Nanobody substitutions against an archaeal vWA domain protein

The target is a vWA domain-containing protein from Vulcanisaeta, possibly a single domain of it: MLTRSRSNSKHVICVTDGRTVNSSMCIKEAVKLRRSGTTISTIAIGENSDDELLMRLSKIGGGLFIKISSIHDLGKALIMDKLHSI

The starting binder is a nanobody, numbered sequentially along its chain, as is the target: QVQLVETGGGLVQPGGSLRLSCAASGFTSNLALMGWARQVPGKGLEWVSYILASGKIYYQDSVKGRFTISRDNAKSTVYLQMNSLKPEDTAVYYCATLQRLGGPNSYYLSWGQGTQVTVSS

Here is the predicted structure of the unmutated complex.
Amino acid sequence: MLTRSRSNSKHVICVTDGRTVNSSMCIKEAVKLRRSGTTISTIAIGENSDDELLMRLSKIGGGLFIKISSIHDLGKALIMDKLHSI
Amino acid sequence: QVQLVETGGGLVQPGGSLRLSCAASGFTSNLALMGWARQVPGKGLEWVSYILASGKIYYQDSVKGRFTISRDNAKSTVYLQMNSLKPEDTAVYYCATLQRLGGPNSYYLSWGQGTQVTVSS
């Protein structure tokens, strides 16, 4: 499972191409981050990603969920995340 | 899934014009955004222009007044009319769509293979 995170002082981007065994812990962490003023977007790569979890995390975090088919498009997804007012 | 085909790139002299087209096919319902980004040599990928489902339009400052985006909803096609082209506009231009998924702020990103625009004497 490939999981990557990109952060600045108030925005975190969680990237994964797979699934986690502890979704309840991911949700608790997202709530903690959001309460501290951090927004969260998520990027799901490919057919094996846990899209429902990532959608839930971005909803909690006030950011976007973006689905892409290949890691080769990750840079393209990152510029989409700058579009907070779609 | 949405598949995107860009056409209309090429070599043009400074001051010239080109019109890019991007036809979307496949499941083209619920498109929240259609638009164009470009990969400028030696620089990163940047947005050029896009149209939201609401009809709201964005242009990057460097292209305002020179480029015009439009769409044909019946054909699921977006166009970029590029006038007064400059060498700085040389790039690979990519068509992009965001298709709205279930749930708020959830999108599927589709991206074309790109079309080369070269502005050179």

Every structure and binding outcome here is computed, and none has been measured.

1. What does L109I do in CDR3, where the binder's Leu109 rests against target Ile68, Lys76, Ala77 and Met80 and forms a backbone hydrogen bond with Lys67? The design scores below the starting nanobody, which remains the incumbent. Isoleucine keeps the hydrogen bond and picks up target Ile66, but loses Lys76 and Ala77. Branching closer to the backbone probably suits this hydrophobic site less well.

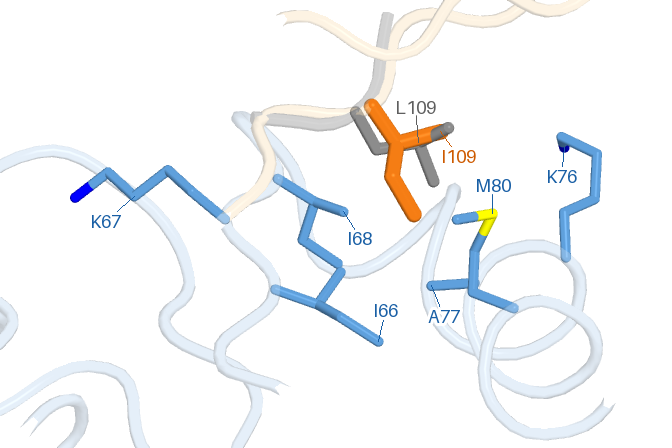
L109I, with the old side chain in gray, the new one in orange and target Ile66, Lys67, Ile68, Lys76, Ala77 and Met80 in blue. In every panel, a dashed line is a polar contact in that particular model; the discussion ignores those that don't recur across predictions.

2. The binder's Asn105, in CDR3, touches target Leu64 and bonds backbone to backbone with Phe65. How does N105S fare? It is predicted to bind more weakly than the incumbent. Serine preserves both interactions, while elsewhere binder Leu109 gains target Ile66 and binder Trp111 loses Met80. These small shifts do not clearly explain the result.

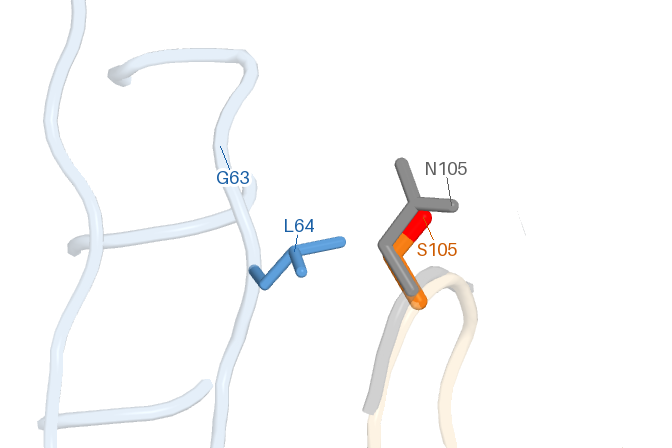
N105S beside target Gly63 and Leu64.

3. What follows from Y107M, given that this CDR3 tyrosine makes backbone hydrogen bonds with target Phe65 and Lys67 and contacts Ile86? The design scores far below the incumbent, and no reliable binding arrangement is predicted. Methionine has the same backbone groups, so the likely loss is the aromatic side chain, which may hold the loop in position against the target's strand.

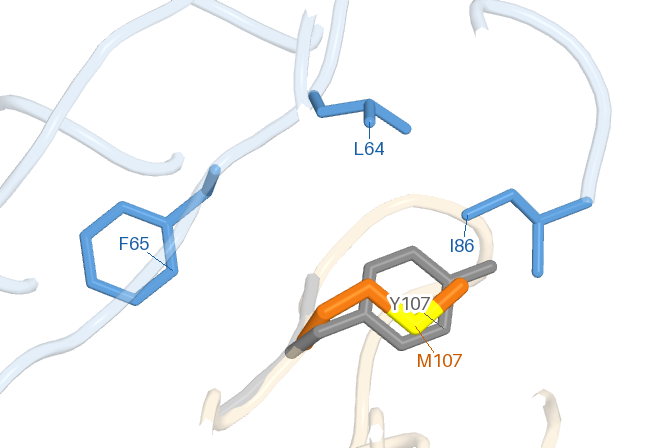
Y107M among target Leu64, Phe65 and Ile86.

4. In CDR2, the binder's Tyr50 lies against target Leu83. What is the effect of Y50V? Predicted binding is much weaker than the incumbent's, and the nanobody can no longer be placed with confidence. Valine may give up the tyrosine's contact while offering no polar interaction in return.

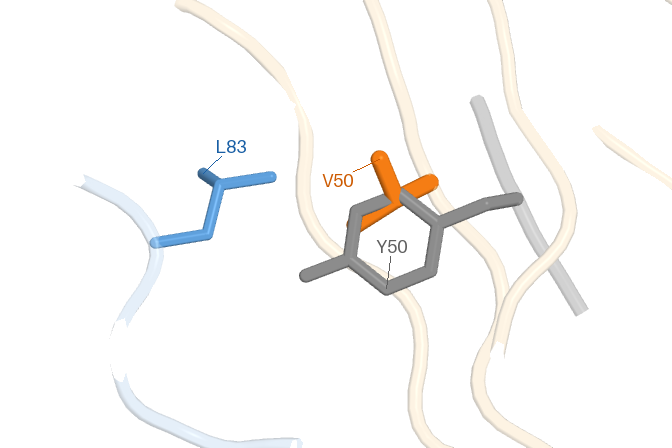
Y50V next to target Leu83.

5. How does L101F compare, replacing a CDR3 leucine that sits on target Met55 and Phe65? It scores well below the incumbent. The new ring still meets Phe65 but trades Met55 for Lys67, and binder Pro104 comes away from target Lys59. The larger, flatter side chain seems to displace this part of the loop.

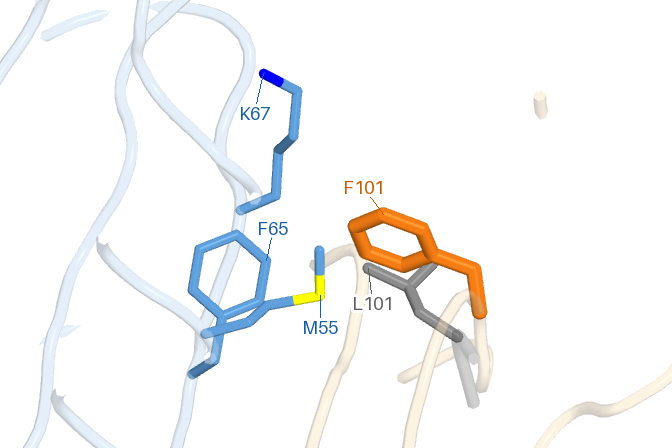
L101F with target Met55, Phe65 and Lys67.

6. What happens with Y50D, which puts an acid in place of the CDR2 tyrosine touching target Leu83? The design is predicted to bind more tightly and becomes the incumbent. Asp50 forms a salt bridge with target Arg4 and a hydrogen bond with His84. Binder Leu33 and Leu52 now reach target Leu2, and Leu33 also meets His84. Complementary charge probably recruits the target's N-terminal segment, outweighing the loss of binder Trp47's hydrogen bond to Ile79 and of CDR3 contacts with Met55 and Ile86.

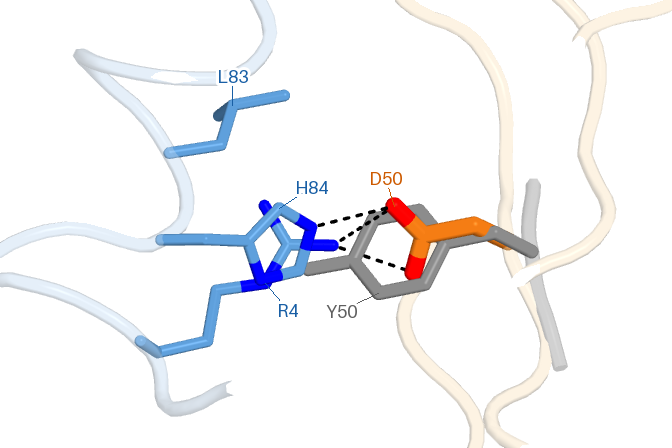
Y50D with target Arg4, Leu83 and His84.

7. The binder's Ser106 touches target Phe65 from within CDR3. Where does S106P leave the design? It falls far below the incumbent, with no dependable model of the complex. Proline restricts the backbone and removes its amide hydrogen. Since the residues on either side both hydrogen bond to the target's strand, that constraint plausibly disrupts their pairing.

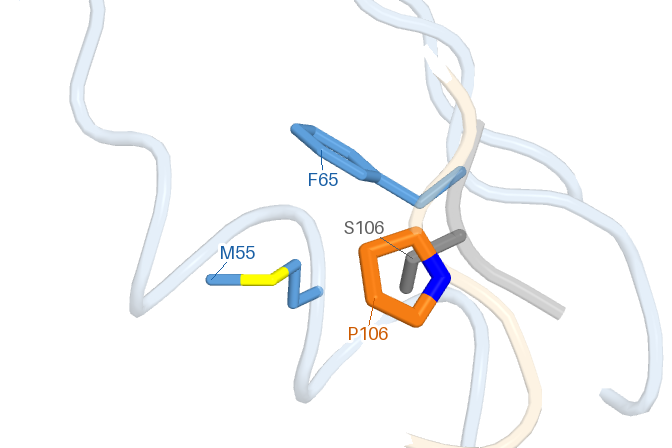
S106P near target Met55 and Phe65.

8. What does D50E change, lengthening the CDR2 acid that pairs with target Arg4 and His84? This design scores above the incumbent and takes its place, so Glu50 is carried forward. Glutamate retains the salt bridge and the hydrogen bond and also lies against Arg4, although binder Asn105 loses a hydrogen bond to the backbone of target Met1. The extra methylene likely lets the same charge meet its partners more comfortably.

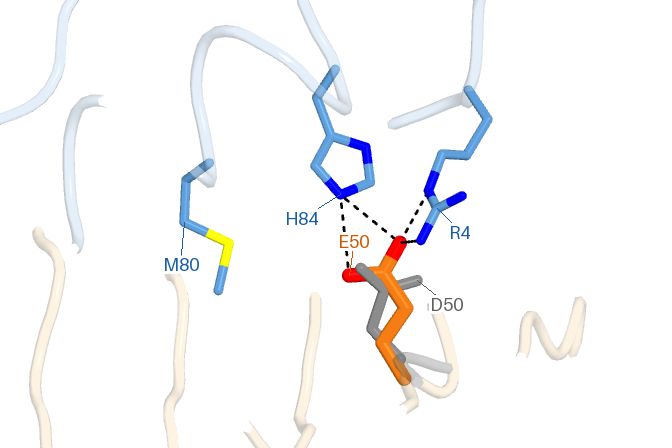
D50E with target Arg4, Met80 and His84.

9. Arg100 of the binder's CDR3 only grazes target Met1. How does R100W turn out? It is predicted to bind more weakly than the incumbent. Tryptophan finds no lasting contact with the target, so the interface offers little explanation. Its bulk may disturb the shape of the loop.

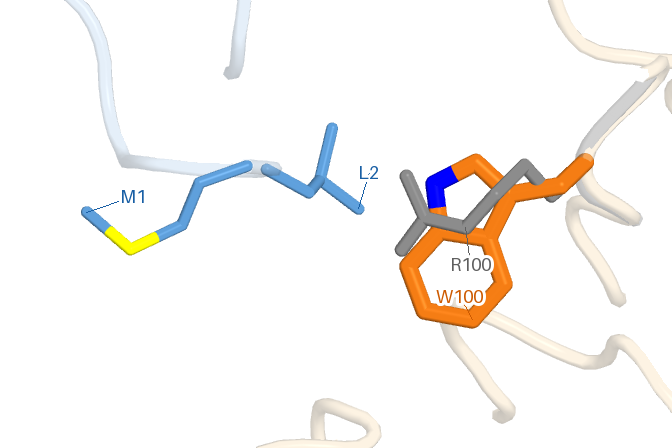
R100W near target Met1 and Leu2.

10. What comes of Y58G, which removes a CDR2 side chain resting on target Arg4? The design scores below the incumbent. Glycine makes no persistent contact, binder Glu50 loses its salt bridge, and binder Leu33 and Leu52 both let go of target Leu2. The tyrosine ring appears to steady Arg4, and with it the target's N-terminal segment.

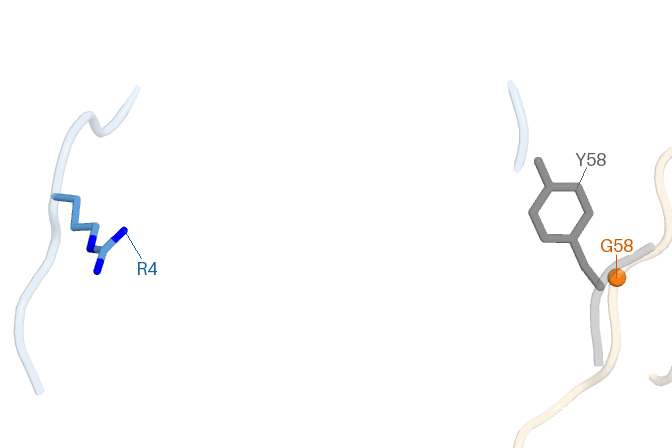
Y58G beside target Arg4.

11. With Glu50 in place, the binder's Leu109 still contacts target Ile68, Lys76, Ala77 and Met80 and hydrogen bonds to the Lys67 backbone. What does L109I do in this setting? It scores far below the incumbent. Isoleucine again gains Ile66 and loses Lys76, though this time it keeps Ala77. The repeat suggests a preference for leucine's shape, but so modest a change in contacts does not account for the size of the drop.

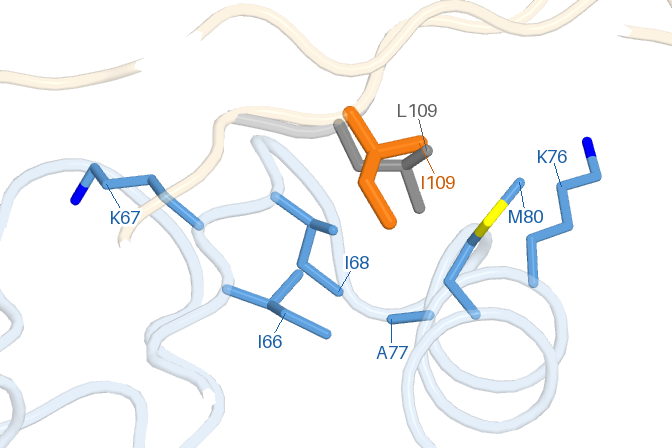
L109I among target Ile66, Lys67, Ile68, Lys76, Ala77 and Met80.

12. The binder's Tyr107 now lies on target Leu2 while its backbone pairs with Phe65 and Lys67. What is the result of Y107E? Binding is predicted to be far weaker than for the incumbent, and no convincing complex emerges. A carboxylate is a poor partner for leucine, but uncharged methionine also fares badly here, which points to the missing ring as the common cause.

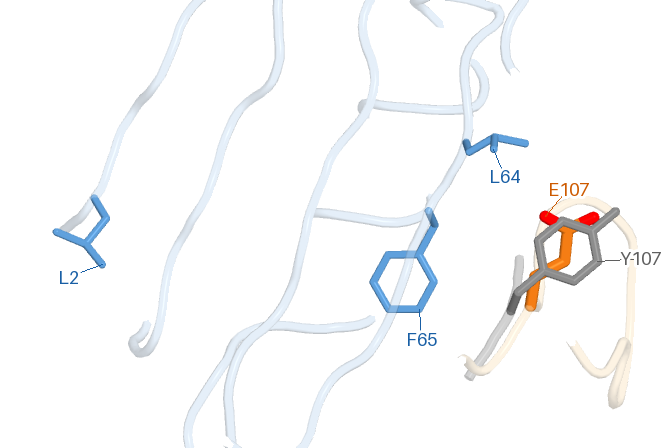
Y107E with target Leu2, Leu64 and Phe65.

13. How does Y108E perform, swapping a CDR3 tyrosine that leans on target Lys67 for an acid? The design lands far below the incumbent. Glutamate still touches Lys67 but forms no salt bridge with it, and binder Pro104 regains target Lys59. The broad ring probably covers the lysine's hydrocarbon stem better, and a nearby opposite charge does not guarantee an ion pair.

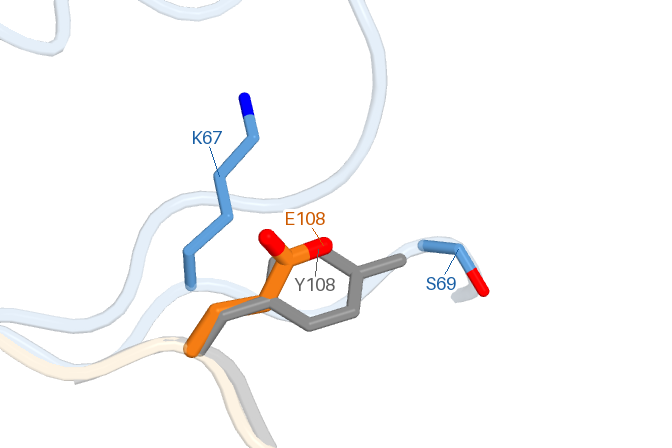
Y108E beside target Lys67 and Ser69.

14. The binder's Gly102, in CDR3, makes only glancing contact with target Met55. What does G102L bring? It scores about level with the incumbent, which is retained. Leucine likewise just brushes Met55, and binder Pro104 picks up target Lys59. The position seems to have room for a side chain but little for it to grip.

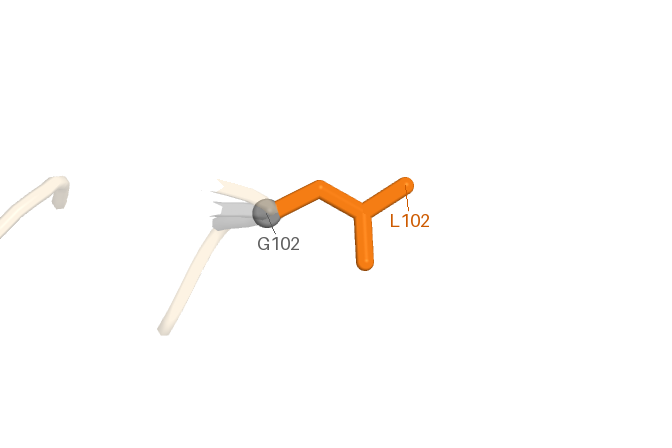
G102L, with no target residue close enough to be drawn.

15. In CDR1, the binder's Leu33 nestles against target Leu2, Met80 and His84. What happens with L33K? The design is predicted to bind much more weakly than the incumbent. Lysine hydrogen bonds to the backbones of Met80 and His84, and binder Glu50, Tyr58 and Ala96 gain contacts along the same helix. However, target Leu2 loses binder positions 33 and 52, and Arg4 loses both the salt bridge and binder Tyr58. The new bonds apparently cannot make up for releasing the N-terminal segment.

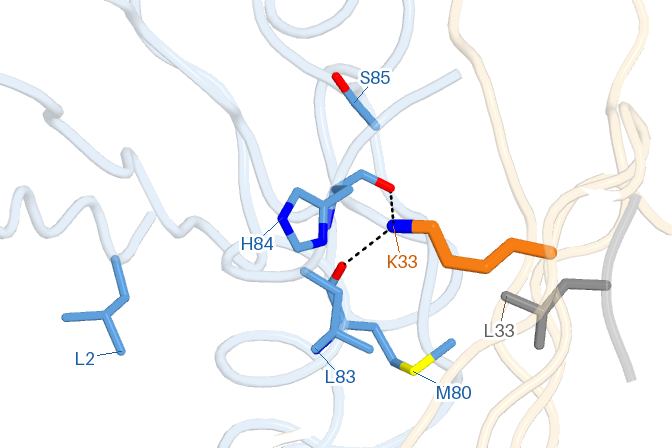
L33K with target Leu2, Met80, Leu83, His84 and Ser85.

16. What does L98E do to a CDR3 position that touches target Leu2 and Met80? It scores far below the incumbent, leaving the binding arrangement uncertain. Both partners are hydrophobic, so glutamate would probably have to shed water without a compensating charge.

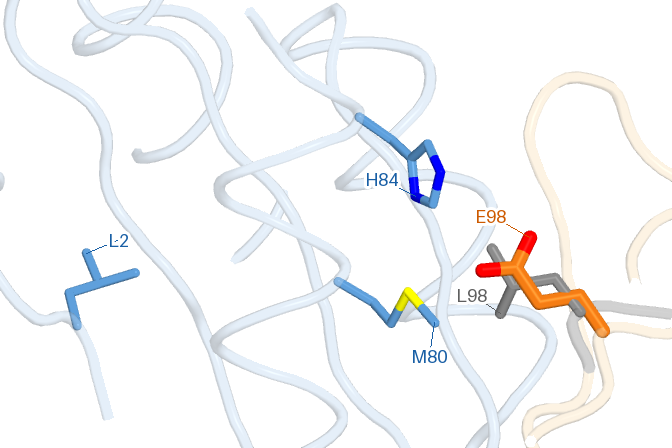
L98E near target Leu2, Met80 and His84.

17. How does L109F fare at the CDR3 site where leucine meets target Ile68, Lys76, Ala77, Met80 and the Lys67 backbone? Its predicted binding is much weaker than the incumbent's. Phenylalanine keeps all those contacts and adds Ile66, yet binder Glu50 loses its salt bridge and binder Leu33 and Leu52 lose target Leu2. The ring may shift the whole nanobody. Together with isoleucine, it suggests that this site selects for shape as well as hydrophobicity.

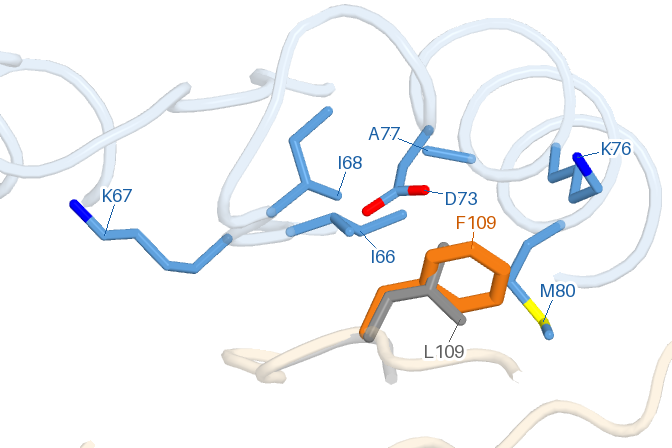
L109F with target Ile66, Lys67, Ile68, Asp73, Lys76, Ala77 and Met80.

18. What is the effect of R100I on the CDR3 arginine that skims target Met1? The design scores roughly the same as the incumbent, which stays. Isoleucine holds no regular contact with the target, while binder Pro104 gains target Lys59. The arginine's charge thus looks dispensable, and the earlier cost of tryptophan more likely reflects its size or shape.

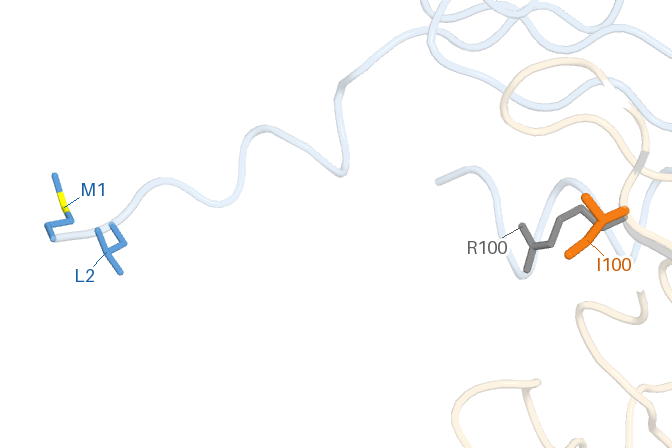
R100I near target Met1 and Leu2.

The best design overall differs from the start only by Y50E, reached by way of Asp50. It has a confidently modelled interface and is predicted to bind far more tightly than the starting nanobody. Its sequence is: QVQLVETGGGLVQPGGSLRLSCAASGFTSNLALMGWARQVPGKGLEWVSEILASGKIYYQDSVKGRFTISRDNAKSTVYLQMNSLKPEDTAVYYCATLQRLGGPNSYYLSWGQGTQVTVSS

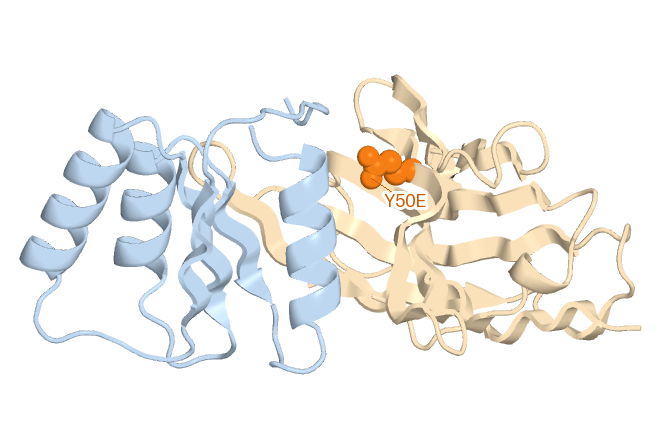
The final complex, with the target in pale blue, the binder in pale orange and the substituted Glu50 side chain as orange spheres.

The predictions favor a binder whose CDR3 pairs with the target's strand at Phe65 and Lys67, through the backbones of binder residues 105, 107 and 109. Along this stretch they prefer asparagine at 105, a non-proline residue such as serine at 106, tyrosines at 107 and 108, and leucines at 101 and 109. Framework Leu45, Trp47 and Trp111, none of them varied, cover target Lys76, Ile79 and Leu83 on the adjacent helix.

They also favor holding the target's N-terminal segment. This calls for an acid at binder position 50, glutamate ahead of aspartate, to engage target Arg4 and His84, with binder Tyr58 supporting the arginine. Binder leucines 33, 52 and 98 supply a hydrophobic surface for target Leu2, and 33 and 98 also meet Met80.

The changes to avoid, by these predictions, are charges at binder positions 33, 98, 107 and 108, loss of the ring at 58 or 107, valine at 50, serine at 105, proline at 106, phenylalanine at 101 or 109, and isoleucine at 109. Peripheral positions 100 and 102 accept isoleucine and leucine respectively without predicted gain, though tryptophan at 100 is disfavored.